# A nanobody interface with ribosome-binding factor A

The target is bacterial ribosome-binding factor A: MSDNIKLLRTQSILKEIIPEALSQLNDPLLRGLCVVDVECKRGKYDAFIYLDKMGLSELEQAEILNKLKKVNGYLQSYCREAEGWFRAPKFHFKFDDTLERQNQMDALFDKISKELKKDD

The starting binder is a nanobody: QVQLQESGGGLVQAGGSLRLSCAASGSIEYVLGWGWYRQAPGKEREFVATINPVGKTNYADSVKGRFTISRDNAKNTVYLQMNSLKPEDTAVYYCAVEMYDPDDDGSSKIYWGQGTQVTVSS

The site combines a helical surface on the target, running from Lys70 to Ala82, with Gln24 to Asp27 and Leu30, a region that is largely loop. Numbering is sequential along each chain and follows no antibody scheme. Every structure and every change in binding described here is computed, and none is measured. Each variant is built on, and compared with, the best design so far, called the template.

## CDR2 and the neighbouring loops

The first variant is P53M+I110T. In the nanobody's CDR2, Pro53 lies against target Tyr78 and Glu81, with a backbone hydrogen bond to Tyr78, while Ile110 in CDR3 has no stable contact. The variant is predicted to bind far better and becomes the template. Met53 gives up those Glu81 and backbone interactions but spans target Tyr74, Ser77 and Tyr78, and nanobody Val54 now reaches Tyr78 and Glu81. A flexible, nonpolar chain plausibly suits the two aromatic rings. Thr110 makes no lasting contact, although the mutations are not tested separately.

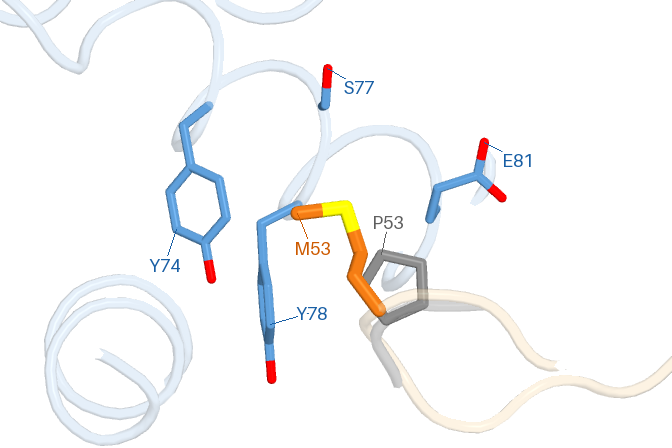
P53M beside target Tyr74, Ser77, Tyr78 and Glu81, with the old binder laid onto the new pose, the old side chain gray, the new one orange and target residues blue. Each close-up shows one of several predicted models, with close polar atoms joined by dashes; a bond that most other predictions lack is treated as absent in the text.

Y30F removes the hydroxyl from a CDR1 ring that rests on target Leu25, Val71 and Tyr74. Predicted binding is essentially unchanged, and the template stays. Phe30 keeps all three partners, suggesting that the ring matters more than its hydroxyl.

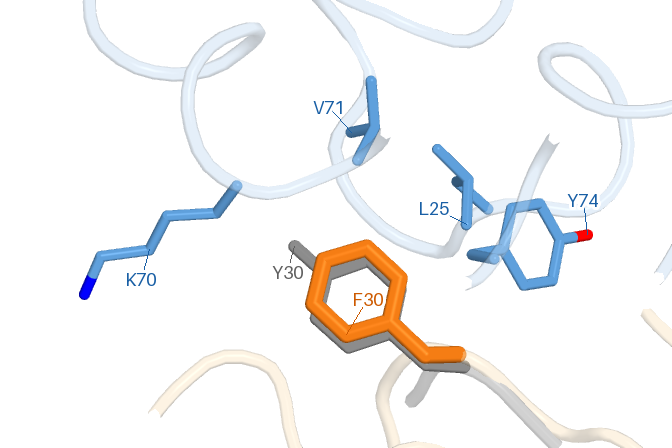
Y30F with target Leu25, Lys70, Val71 and Tyr74.

E98K reverses a charge in CDR3, at a residue with no steady target contact in the template. The variant is predicted to bind about as well and is not kept. Lys98 finds no partner either, so charge here seems to matter little.

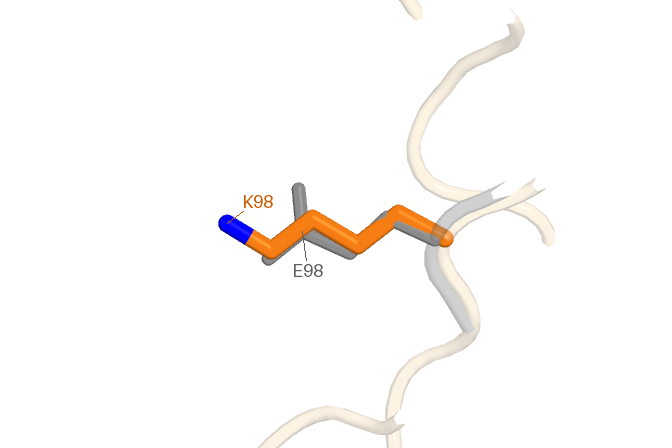
E98K, with no target residue near enough to draw.

## The CDR1 edge and the base of CDR3

I28L+E29Q alters two CDR1 residues beside target Asn26: Ile28 hydrogen-bonds to it through the backbone, and Glu29 leans against it. This pair is predicted to bind worse. Both interactions survive, so the contacts do not explain the decline.

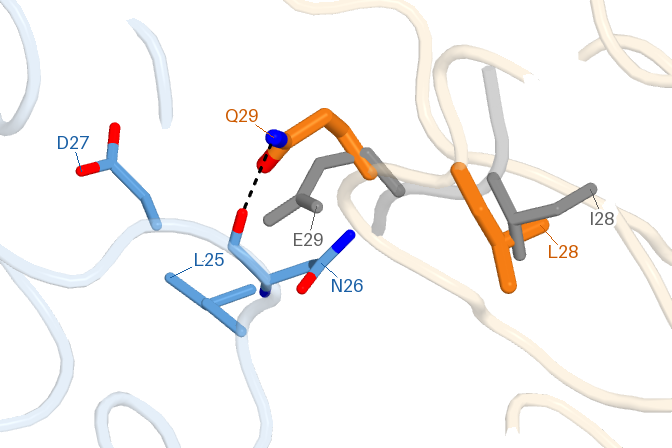
I28L+E29Q near target Leu25, Asn26 and Asp27.

M99L exchanges one nonpolar CDR3 residue for another where there is no consistent contact. The prediction is much the same, and Met99 is retained. Leu99 also stays clear of the target, although its neighbour Tyr100 picks up target Val71.

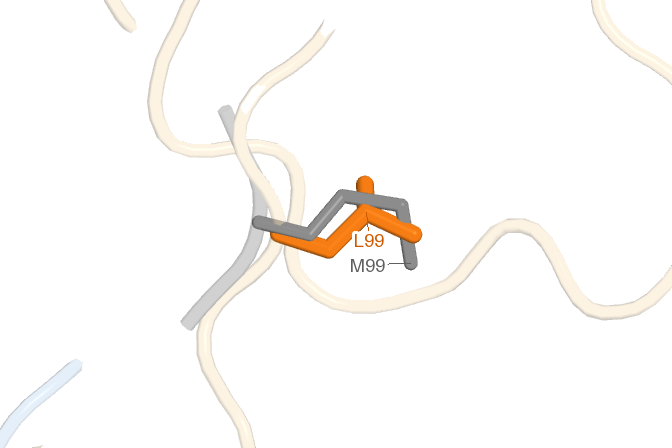
M99L, with no target residue within drawing range.

I28L+Y30F revisits the nanobody's backbone link to target Asn26 and its ring on Leu25, Val71 and Tyr74. The combination is predicted to bind worse. Both positions keep their contacts, and the shifts elsewhere match those of Y30F alone. Since that mutation was neutral, Leu28 is the likely liability, perhaps because isoleucine's branching helps shape CDR1.

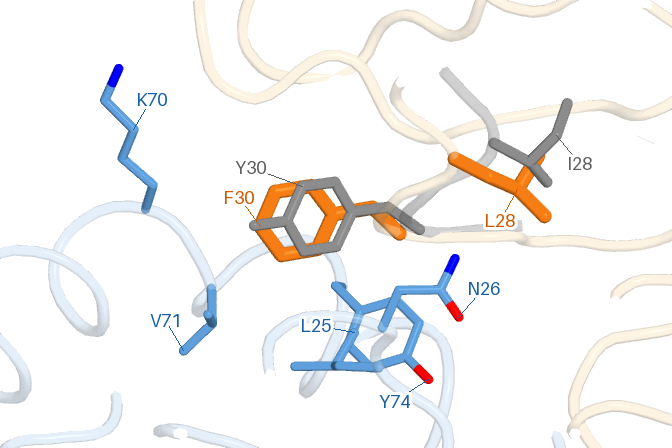
I28L+Y30F with target Leu25, Asn26, Lys70, Val71 and Tyr74.

## The helical face

G33S+M53P adds a side chain at CDR1 Gly33, which has no steady contact, and replaces the methionine lying across target Tyr74, Ser77 and Tyr78. Binding is predicted to be far worse, and no reliable pose emerges. Losing methionine's reach is a plausible cause, but the starting design docks with Pro53, so Ser33 may contribute.

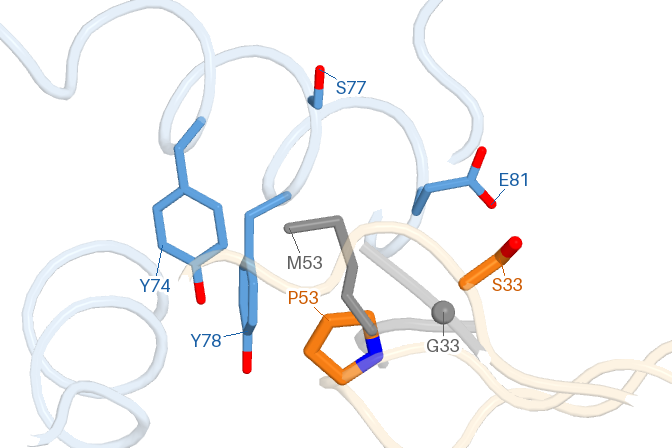
G33S+M53P near target Tyr74, Ser77, Tyr78 and Glu81.

M53S+V54I changes that same methionine together with Val54, which sits on target Tyr78, Glu81 and Ala82. The variant is predicted to bind far worse, and its placement is too uncertain to assign contacts. Small, polar serine probably cannot cover the tyrosines, though the bulkier Ile54 could also interfere.

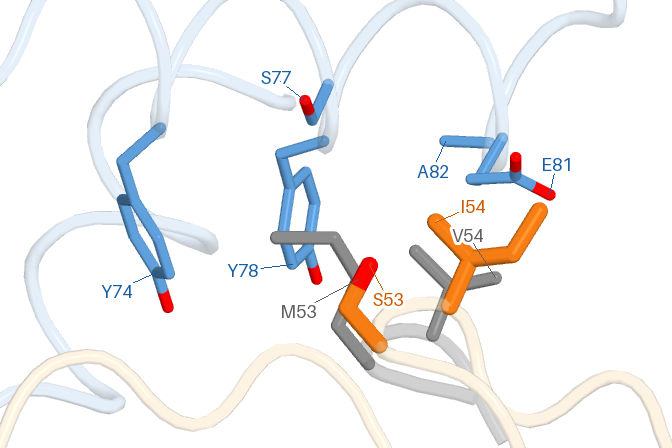
M53S+V54I laid onto the template's pose, with target Tyr74, Ser77, Tyr78, Glu81 and Ala82.

I28M+Y100I replaces Ile28, beside target Asn26, and CDR3 Tyr100, which packs against target Gly73 and Tyr74 and hydrogen-bonds to the Lys70 backbone. Far worse binding is predicted, with no dependable pose. Isoleucine offers neither a flat ring nor a side-chain hydrogen bond, but its effect cannot be separated from that of Met28.

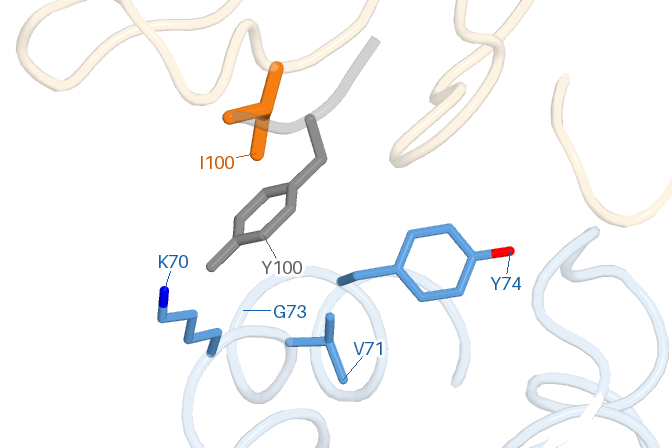
Y100I laid onto the template's pose, with target Lys70, Val71, Gly73 and Tyr74.

L32M+Y100H changes the same tyrosine along with CDR1 Leu32, which only grazes target Tyr74 and Ser77. Predicted binding holds level, leaving the template in place. Met32 settles against Tyr74, while His100 preserves the Lys70 hydrogen bond and the packing on Gly73 and Tyr74. Another ring able to donate a hydrogen bond apparently serves here, at least alongside Met32.

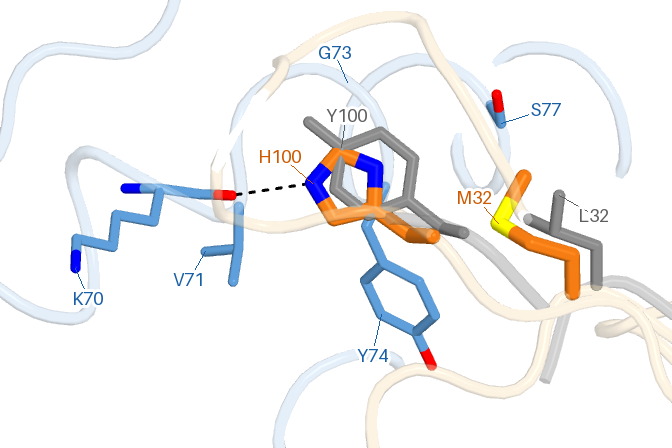
L32M+Y100H with target Lys70, Val71, Gly73, Tyr74 and Ser77.

V31A+V54T mutates two nanobody valines, one brushing target Tyr74 from CDR1 and the other seated on Tyr78, Glu81 and Ala82. The result is predicted to bind far worse. Both replacements keep their partners, but nanobody Ile28 loses its bond to target Asn26. Threonine may put a hydroxyl where a methyl fits better, or Ala31 may loosen CDR1.

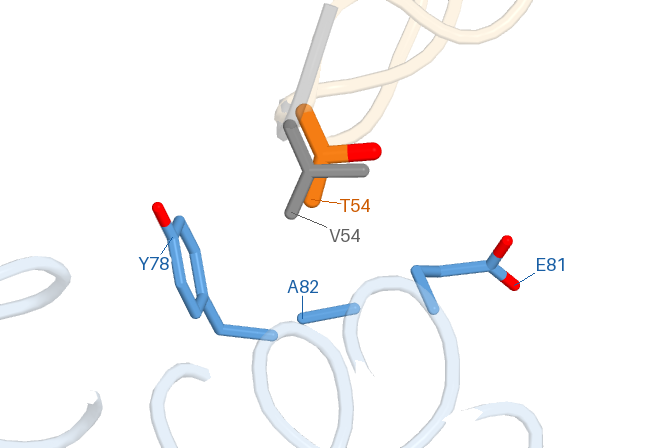
V54T against target Tyr78, Glu81 and Ala82.

L32I+M53V brings β-branched side chains to the light Leu32 contact and to Met53's position over target Tyr74, Ser77 and Tyr78. The variant is predicted to bind far worse and cannot be placed with confidence. Valine is nonpolar but may be too short to bridge the rings; Ile32's share is unknown.

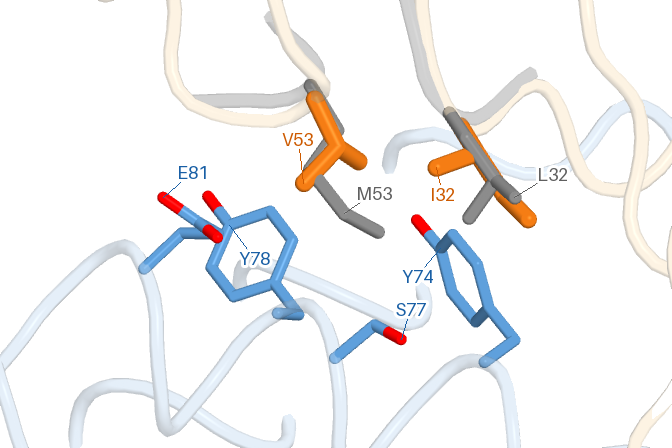
L32I+M53V near target Tyr74, Ser77, Tyr78 and Glu81.

I28S+M53V pairs the same methionine replacement with a change to the isoleucine whose backbone binds target Asn26. Again the prediction is for far worse binding, without a trustworthy pose. The recurrence casts suspicion on Val53, although position 28 also appears sensitive.

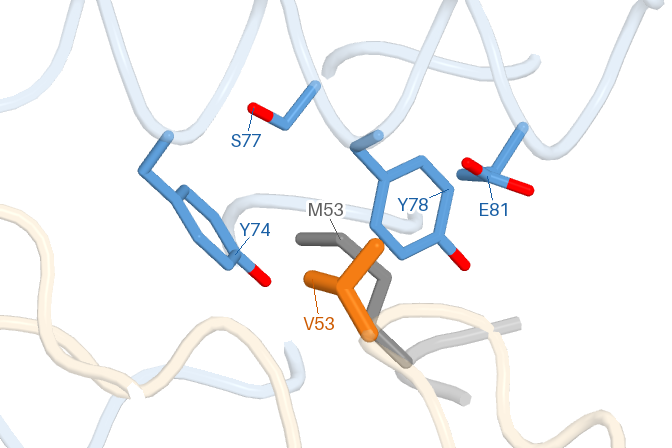
M53V near target Tyr74, Ser77, Tyr78 and Glu81.

## Around the target's Asn26 loop

E29Y puts an aromatic ring in place of the glutamate resting on target Asn26. This single mutation is predicted to bind far worse. Tyr29 still touches Asn26, but nanobody Tyr30 loses target Tyr74, suggesting that the added bulk displaces its neighbour.

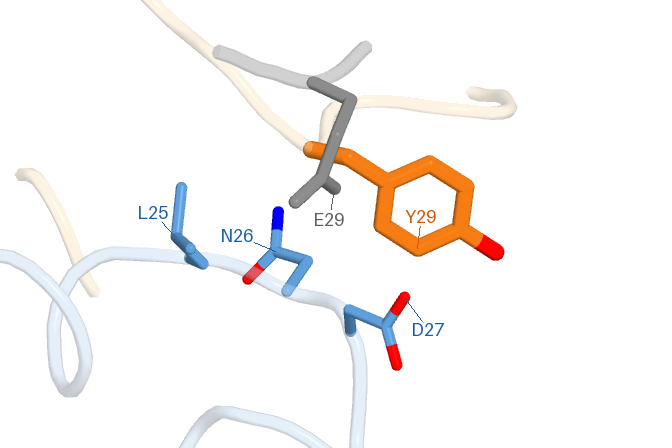
E29Y beside target Leu25, Asn26 and Asp27.

V31R+D103I replaces Val31, in faint contact with target Tyr74, and CDR3 Asp103, which forms a salt bridge with target Lys70. Predicted binding is worse. Arg31 gains a hydrogen bond to the target's Gln24 backbone, while Ile103 has no stable partner. The lost charge pair may outweigh the new bond, though neither mutation is isolated.

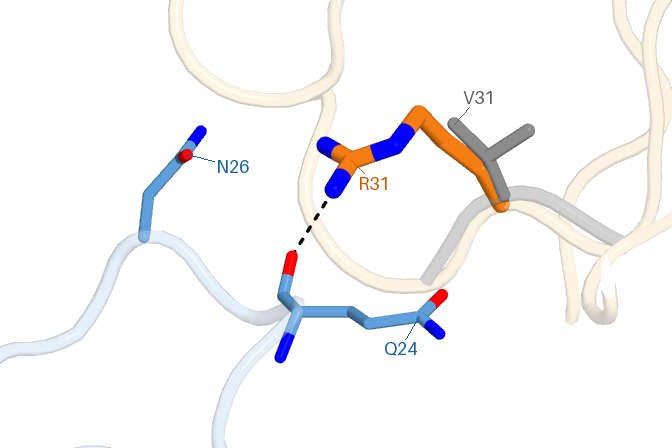
V31R near target Gln24 and Asn26.

E29D shortens the acidic side chain against target Asn26 by one carbon. The variant is predicted to bind better and becomes the template. Asp29 packs on both Leu25 and Asn26 and hydrogen-bonds to the Asn26 backbone. Elsewhere, the backbone of nanobody Met53 bonds to target Gln24, and Tyr100 reaches target Val71. The shorter chain probably holds its carboxylate where the loop can use it, without the bulk of tyrosine.

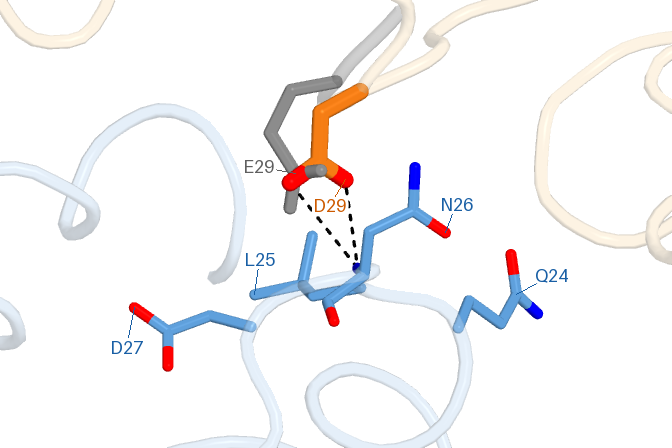
E29D with target Gln24, Leu25, Asn26 and Asp27.

## The residues surrounding target Tyr74

On the Asp29 template, Y30F+M53P changes the ring on target Leu25, Val71 and Tyr74 and the methionine across Tyr74, Ser77 and Tyr78. It is predicted to bind far worse. Phe30 keeps its contacts, whereas Pro53 retains the Gln24 bond but packs only on Tyr78. Because Y30F was neutral earlier, the lost coverage of Tyr74 and Ser77 is the likelier cause.

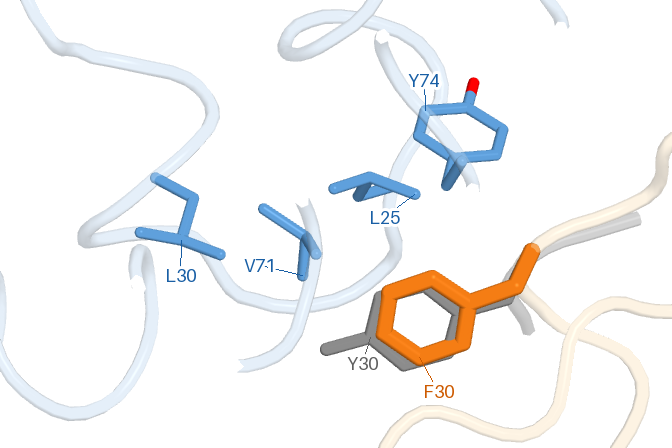
Y30F with target Leu25, Leu30, Val71 and Tyr74.

Y100D+S108Y alters CDR3 at Tyr100, now bonded to the target's Lys70 backbone and lying on Val71, Gly73 and Tyr74, and at Ser108, which has no regular contact. The prediction is for far worse binding. Asp100 keeps only Tyr74, and Tyr108 just skims target Ser77. A carboxylate cannot ordinarily donate to a backbone carbonyl or cover the helix as a ring does, which may explain much of the loss.

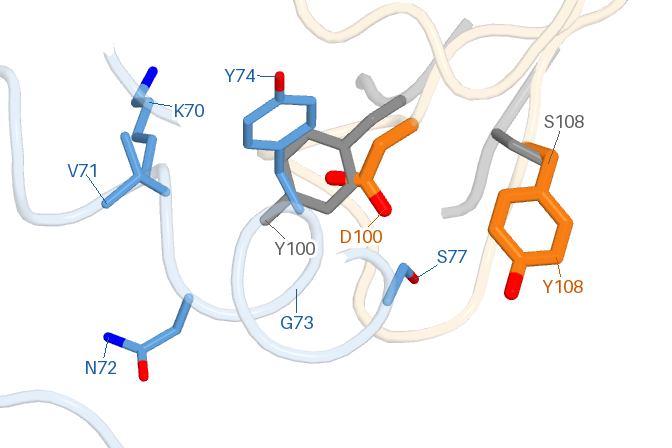
Y100D+S108Y with target Lys70, Val71, Asn72, Gly73, Tyr74 and Ser77.

## What the target wants from a binder

The best design carries E29D+P53M+I110T and is predicted to bind far better than the start, with moderate confidence in its modelled interface.

Its sequence is: QVQLQESGGGLVQAGGSLRLSCAASGSIDYVLGWGWYRQAPGKEREFVATINMVGKTNYADSVKGRFTISRDNAKNTVYLQMNSLKPEDTAVYYCAVEMYDPDDDGSSKTYWGQGTQVTVSS

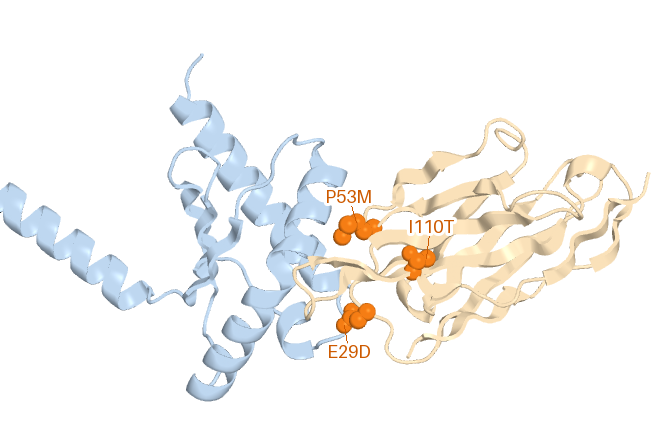
The whole final complex, with the target pale blue, the binder pale orange and side chains that differ from the start as orange spheres.

The predictions favor enclosing target Tyr74 with all three nanobody loops. This calls for a long, flexible, nonpolar methionine at binder position 53, an aromatic ring at 30, and a hydrogen-bond-donating ring at 100, where tyrosine and probably histidine serve. At the edges, they favor a short acidic residue at 29 against the target's Asn26 loop, with isoleucine beside it at 28. Paired mutations give weaker support for keeping the valines at 31 and 54 and the Asp103 salt bridge to target Lys70.

The predictions argue against a bulky ring at binder position 29 and, from combined mutations, against short side chains at 53 and isoleucine or aspartate at 100. The substitutions tried at 98 and 99, which lack steady target contacts, offer no predicted gain.